Reshaping a minibinder's interface with a YlxR domain-containing protein

The target, a YlxR domain-containing protein from the Terrabacteria group: MKPNYRRCISCRKVGLKQDFWRIVRVFPSGKVQLDEGMGRSAYICPQVTCLQAANKKNRLGRSLQASVPEALYQTLWQRLAPSHHQNQIPG

The starting design, a minibinder of 65 residues: MEGLSREELERIKRIAYEILERLDSVISILQSLGDSEEVDRAVRMVYGIQYILYMIYAEAEKALQ

A model of the two together, with the target as the first chain:
């Protein structure tokens, strides 16, 4: 077992943790956010089908046992948009 | 964390972080074994261990302020 391996909550692909987006429920506040923070975490492949499945089936909310803000999904969708990185950082 | 040097506090954070990383991998492996009650219980036990480590990490961070 390798400490840097993770599994996508949508497709269950195993890979290196840098290959995935990390969503974290920060301890102790319970805030759900992208990338940074210490807390319960879930990982998703950065691709359309995995994000769609995570959103549609509420896999993130179930895994984190928390409500996932719609703005977080909007941010992830923007990361998948081709050649477009001028948008403001979502809040 | 009282009485610990800055170096000791940073070491505690590093050790907690490394264990947390390994536990995330363990959760990933356990969840690949299926959805049985035994797997779910094992995952919940690992979450409990991580909770303790989050507290340790947070206390070390607070002491470094």
């Amino acid at each position: 077992m390798k400490p840097n391996y993770r599994r996508c909550i949508s497709c269950r692909k195993v890979g290196l943790k840098q290959d995935f987006w990390r969503i974290v429920r920060v301890f102790p506040s319970g805030k759900v956010q992208l990338d940074e923070g210490m807390g319960r975490s879930a990982y998703i492949c950065p691709q359309v089908t995995c994000l769609q499945a995570a959103n549609k089936k509420n896999r993130l909310g179930r895994s984190l046992q928390a409500s996932v803000p719609e703005a977080l999904y909007q941010t992830l969708w923007q990361r998948l948009a081709p050649s477009h990185h001028q948008n403001q950082i979502p809040g | 964390m009282e009485g610990l040097s800055r170096e000791e506090l940073e070491r505690i954070k590093r050790i907690a972080y490394e264990i947390l990383e390994r536990l995330d991998s363990v959760i990933s492996i356990l969840q690949s074994l299926g959805d049985s009650e035994e797997v779910d219980r094992a995952v919940r036990m690992v979450y409990g261990i991580q909770y303790i480590l989050y507290m340790i990490y947070a206390e070390a961070e607070k002491a470094l302020q």

The binder meets the site with two helices. Helix 1 lies along the target's basic N-terminal region, where binder Glu21, Asp24, Ser25 and Ser28 gather around target Arg6. Helix 2 brings mostly aromatic and nonpolar side chains to target Phe27, Met38, Gly39 and Arg40. All structures and outcomes described here are model predictions rather than laboratory measurements. Each variant is made from, and compared with, the best design so far, called the reference.

The first variant, Y54M on helix 2, is predicted to boost binding. Binder Tyr54 rests against target Phe27, Met38 and Gly39 and hydrogen-bonds to the backbone of Gly39 and Arg40. Methionine gives up the hydrogen bonds but keeps the packing, which suggests that a flexible nonpolar chain fits this patch well enough to offset their loss. Y54M is carried forward.

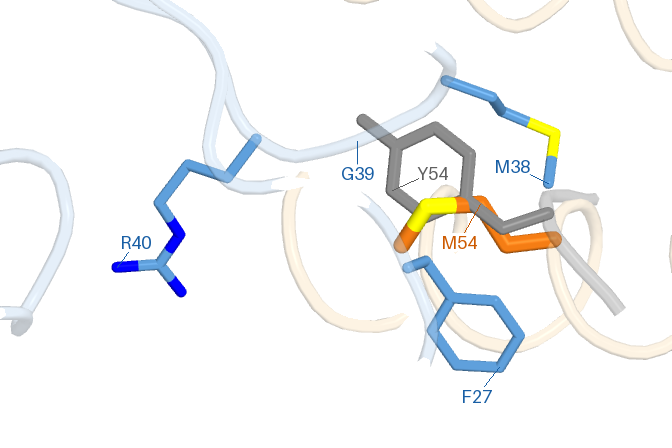
Y54M beside target Phe27, Met38, Gly39 and Arg40, with the old side chain gray, the new one orange and target residues blue. The close-ups each come from a single predicted structure, whose polar contacts are dashed; only those that persist from model to model count as bonds in the text.

With Y17R/E21L, both on helix 1, predicted binding is greatly reduced. Binder Tyr17 has no steady partner, whereas Glu21 forms salt bridges with target Arg6 and Lys17 and a backbone hydrogen bond to Arg6. The variant cannot be placed reliably on the target. Removing an acid and adding a base near this positive surface is a plausible cause, though the edits cannot be judged separately.

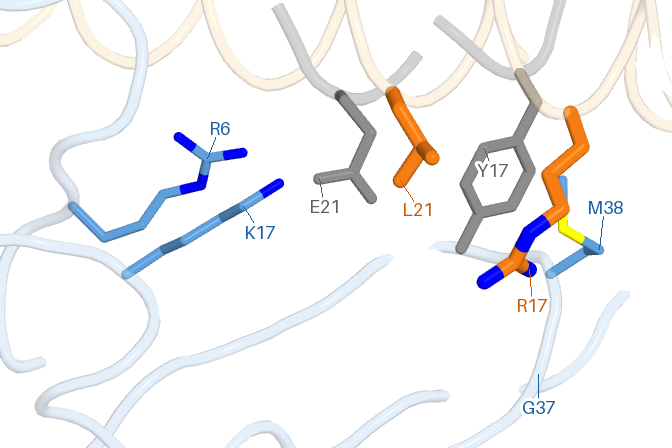
Y17R/E21L with target Arg6, Lys17, Gly37 and Met38.

M54V is expected to reduce affinity sharply. Binder Met54 spans target Phe27, Met38 and Gly39, but with valine no convincing bound arrangement emerges. Valine is shorter and branches next to the backbone, so it probably falls short of the patch and sits less comfortably in a helix.

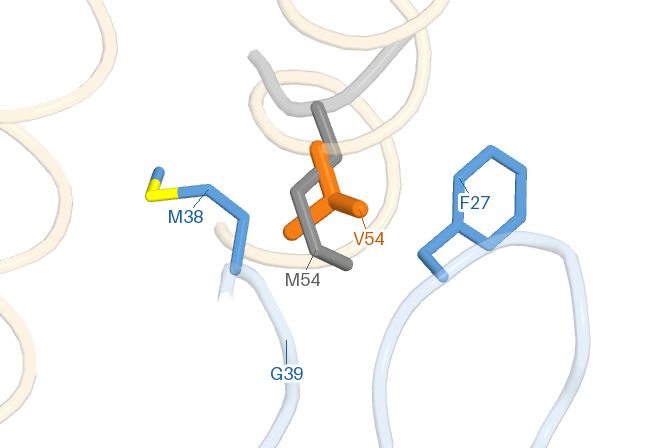
M54V facing target Phe27, Met38 and Gly39.

S25A/Y57L, one edit on each helix, underperforms by a wide margin in silico. In the reference, binder Ser25 hydrogen-bonds to the backbone of target Pro3 and Tyr5, while binder Tyr57 leans on target Met38. The edits remove the serine hydroxyl and the aromatic ring, and the binder's position becomes uncertain. Either loss could be responsible.

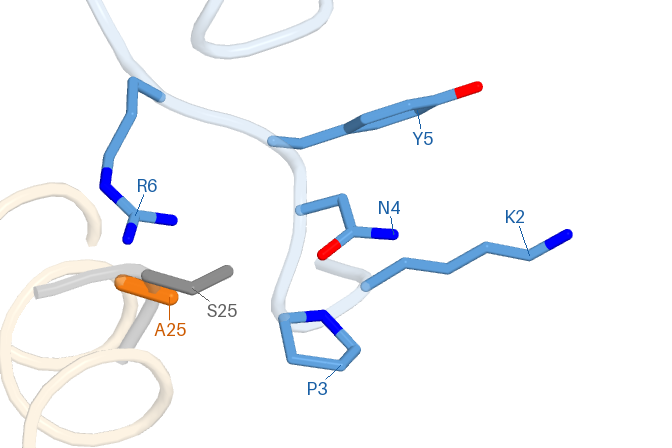
S25A alongside target Lys2 through Arg6.

Y47P is predicted to diminish binding severely. Binder Tyr47 lies against target Arg40, and the variant yields no dependable model of the complex. Proline lacks the backbone NH needed for helical hydrogen bonding, so it likely distorts helix 2 as well as removing the aromatic contact.

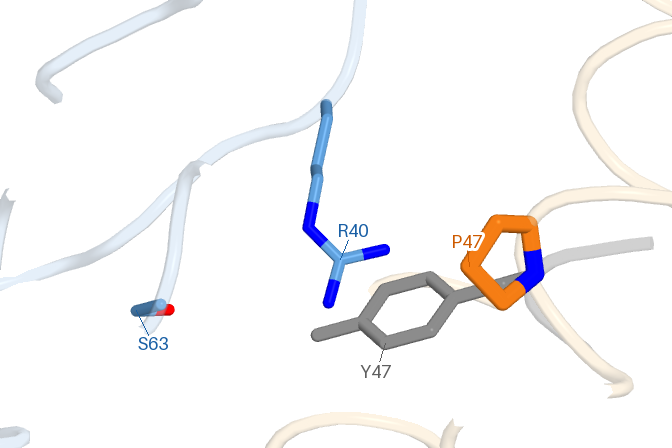
Y47P near target Arg40 and Ser63.

Predicted binding is reduced by S32Q/M54Y. Binder Ser32 only grazes target Arg7 and Val14, whereas the longer glutamine settles against both and hydrogen-bonds to the backbone of target Arg12. The restored binder Tyr54 regains its bonds to the target backbone but lacks methionine's contact with Met38. The outcome agrees with the earlier preference for methionine and leaves glutamine's own effect unknown. Added hydrogen bonds do not guarantee a better design.

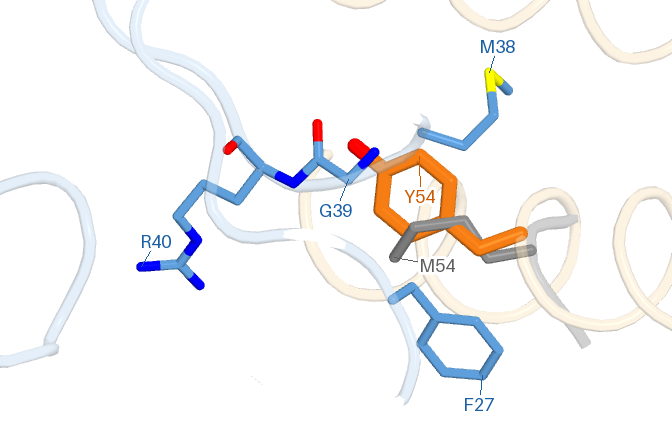
M54Y with target Phe27, Met38, Gly39 and Arg40.

D24I, on helix 1, is expected to reduce affinity greatly. Binder Asp24 sits against target Arg6 and hydrogen-bonds to target Tyr43, and with isoleucine the binder finds no well-defined position. A branched hydrocarbon can neither accept that bond nor complement the arginine's charge, which may be why it suits this polar spot so poorly.

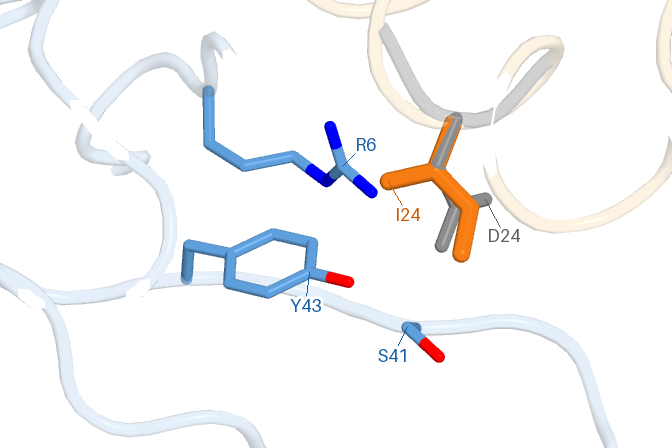
D24I overlaid on the reference pose, with target Arg6, Ser41 and Tyr43.

S25E/Y47R outperforms the reference in silico. Binder Glu25 keeps serine's hydrogen bond to the backbone of target Tyr5 and trades contact with Pro3 for packing against Asn4 and Tyr5. Binder Arg47 lies along target Arg40 as tyrosine did, despite their like charges. Elsewhere, binder Ala58 meets target Phe27, and binder Arg22 stops packing against target Pro3. An extra acid may suit this basic target, but neither edit can be credited alone. Both join Y54M in the reference.

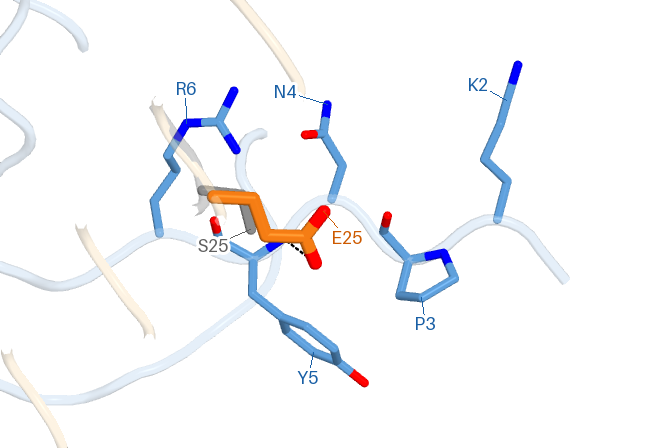
S25E alongside target Lys2 through Arg6.

For S32A/M54G, predicted binding is much reduced. Binder position 32 skims target Arg7 and Val14 both before and after the edit. Gly54, by contrast, scarcely reaches target Phe27 and Met38, which methionine covered, and new contacts elsewhere, such as binder Leu20 with target Gly39, do not compensate. Glycine is the likelier cause, since it removes the side chain and tends to loosen helices.

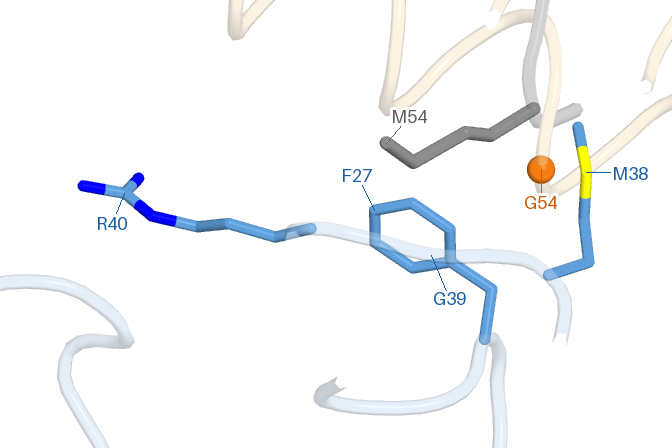
M54G opposite target Phe27, Met38, Gly39 and Arg40.

The adjacent edits R47K/G48N are predicted to diminish binding heavily. Binder Arg47 touches target Arg40, Gly48 has no lasting contact, and the variant has no trustworthy placement to compare with them. Lysine keeps the charge but lacks arginine's flat guanidinium group, while asparagine adds bulk within helix 2. The contacts do not reveal which matters.

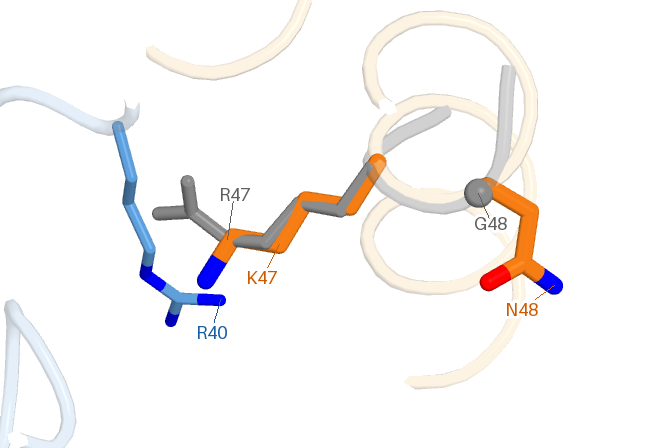
R47K/G48N overlaid on the reference pose, with target Arg40.

M55I leaves predicted binding essentially unchanged. Methionine and isoleucine both rest on target Phe27, so binder position 55 appears to accept a branched nonpolar side chain, unlike position 54 when given valine. The reference keeps Met55.

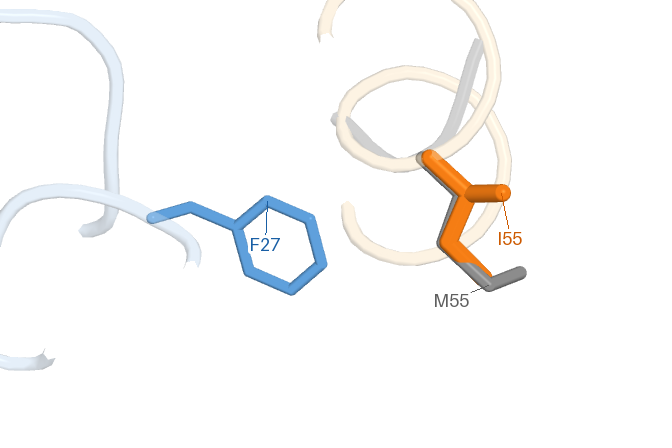
M55I next to target Phe27.

D24E/Q31F underperforms badly in silico. Binder Glu24 stays against target Arg6 but lacks aspartate's hydrogen bond to target Tyr43, and binder Glu25 loses its bond to the backbone of target Tyr5. Binder Phe31 contacts target Arg7, as glutamine did. Glutamate's extra methylene may misplace the carboxylate even though the charge is conserved, although the phenylalanine could also contribute.

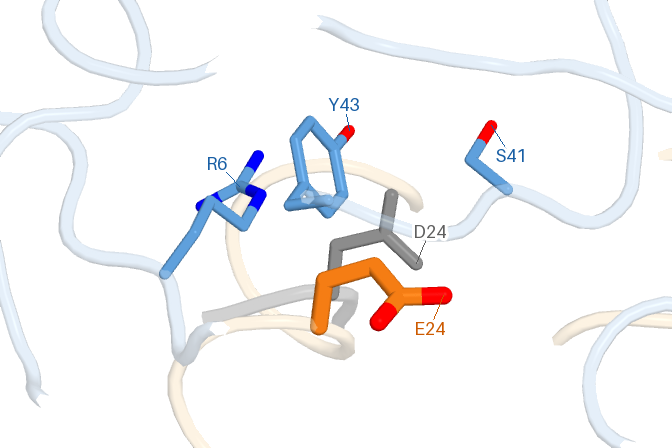
D24E with target Arg6, Ser41 and Tyr43.

D24E/E25W is expected to reduce affinity steeply. Binder Glu24 again misses target Tyr43. Binder Trp25 spreads over target Met1, Pro3 and Tyr5 without glutamate's bond to the Tyr5 backbone. Binder Ser28 also loses its hydrogen bond to target Arg7, while binder Gln31 gains one. Both Glu24 variants thus point toward a need for aspartate's shorter reach, though neither isolates the edit.

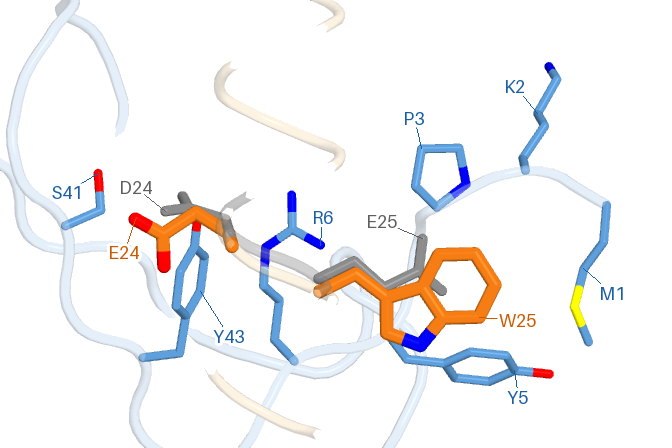
D24E/E25W with target residues including Met1, Pro3, Tyr5, Arg6 and Tyr43.

With Y17F/R47E, predicted binding is strongly reduced. Binder Phe17 lies against target Met38, which tyrosine only brushed, and binder Glu47 forms a salt bridge with target Arg40 and a hydrogen bond to target Gln65. These look attractive locally, but the whole binder shifts. Its Asp24 leaves target Arg6 and Tyr43 for Ser41, and its Glu21 loses the backbone bond to Arg6 while picking up target Arg22 and Tyr43. The new pairings apparently cannot make up for displacing helix 1.

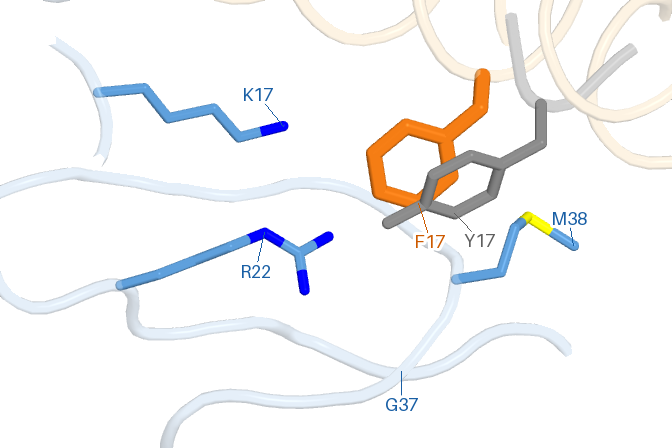
Y17F among target Lys17, Arg22, Gly37 and Met38.

M54A/A58S, on helix 2, is predicted to diminish binding greatly. Binder Ala54 still reaches target Phe27 but not Met38 or Gly39, while binder Ser58 maintains the Phe27 contact of the alanine it replaces. Helix 1 also changes, with binder Glu21 losing its salt bridge to target Arg6. The result fits a need for a long side chain at 54, though a hydroxyl beside the phenyl ring may carry its own cost.

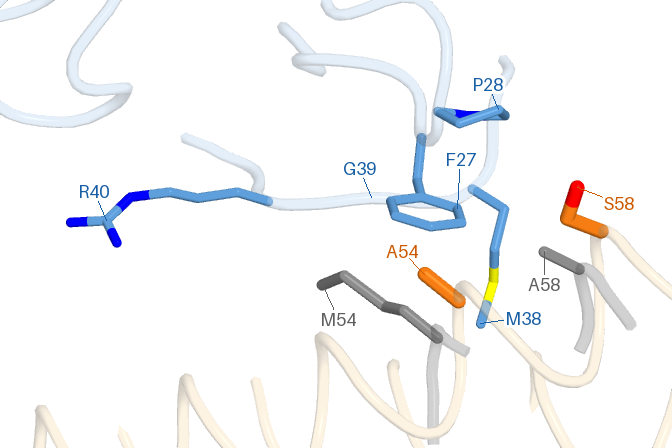
M54A/A58S with target Phe27, Pro28, Met38, Gly39 and Arg40.

E21D/S28A, on helix 1, is expected to enhance affinity. Binder Asp21 preserves glutamate's salt bridges with target Arg6 and Lys17, its hydrogen bond to Asn4 and its backbone bond to Arg6, giving up only the packing against Lys17. Binder Ala28 remains on target Arg6 without serine's bond to the Arg7 backbone. The contacts alone do not explain the gain. A shorter acid may lose less freedom on binding, or alanine may steady the helix. Both edits enter the reference.

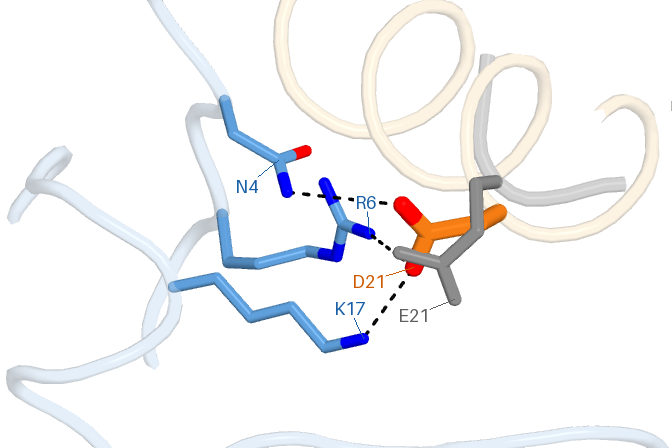
E21D with target Asn4, Arg6 and Lys17.

Predicted binding is about the same with Y51F. Either ring at binder position 51 lies against target Phe27, which suggests that the hydroxyl adds little. Tyr51 stays.

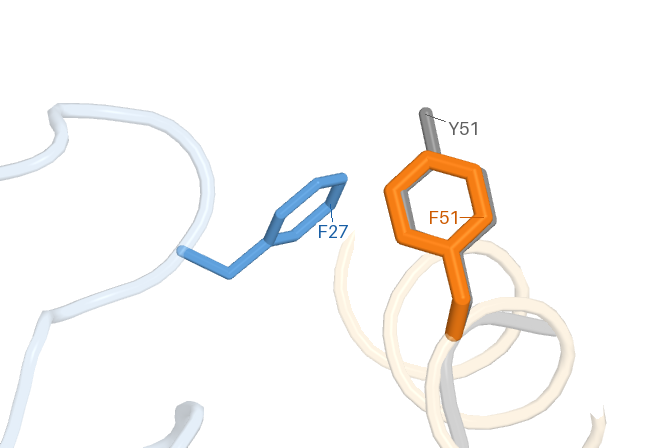
Y51F beside target Phe27.

Q31M underperforms in silico. Binder Gln31 rests on target Arg7, whereas methionine meets target Ser63 in a shifted complex. Binder Asp21 loses its hydrogen bonds to target Asn4 and Arg6 and bonds to Tyr43 instead, and binder Asp24 moves from target Arg6 to Arg40. The polar glutamine may help hold helix 1 in register, and it is retained.

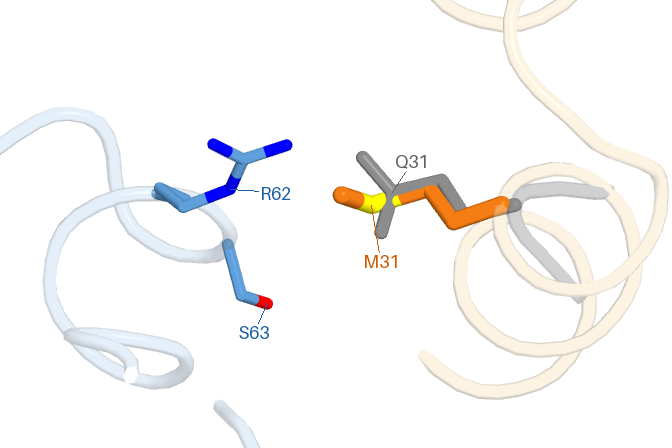
Q31M with target Arg62 and Ser63, the reference binder overlaid on the variant's pose.

The best design overall carries E21D/S25E/S28A/Y47R/Y54M. Its predicted binding is greatly improved over the start, and its interface is modelled with confidence.

Its sequence: MEGLSREELERIKRIAYEILDRLDEVIAILQSLGDSEEVDRAVRMVRGIQYILMMIYAEAEKALQ

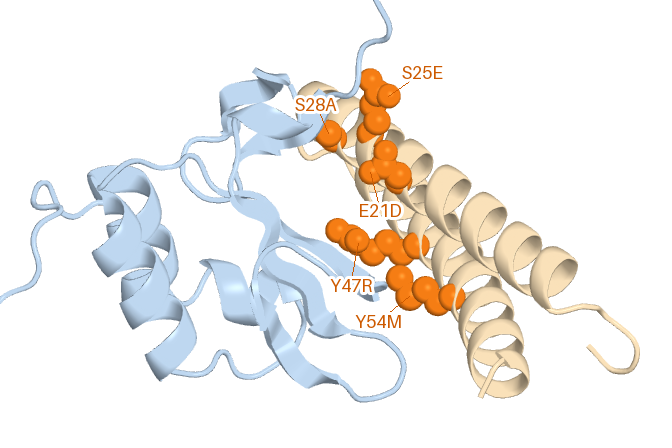
The whole final complex, with the target pale blue, the binder pale orange and side chains that differ from the start as orange spheres.

The predictions favor a binder with an acidic helix 1 fitted around target Arg6. That means an acid at 21 to bridge target Arg6 and Lys17, aspartate at 24 to reach target Tyr43, and a side chain at 25 that can hydrogen-bond to the backbone of target Tyr5. Binder Asp21 is favored together with a small Ala28, and Glu25 together with Arg47, which lies along target Arg40. Glutamine at 31 suits target Arg7.

On helix 2, the predictions favor nonpolar cover for target Phe27, Met38 and Gly39. A long, flexible methionine at 54 does best, flanked by binder Tyr51, Met55, Tyr57 and Ala58, with room for phenylalanine at 51 or isoleucine at 55. They disfavor short side chains at 54, proline at 47, methionine at 31 and the tested replacements of Asp24. New salt bridges or hydrogen bonds appear to be a poor trade when they draw helix 1 away from target Arg6.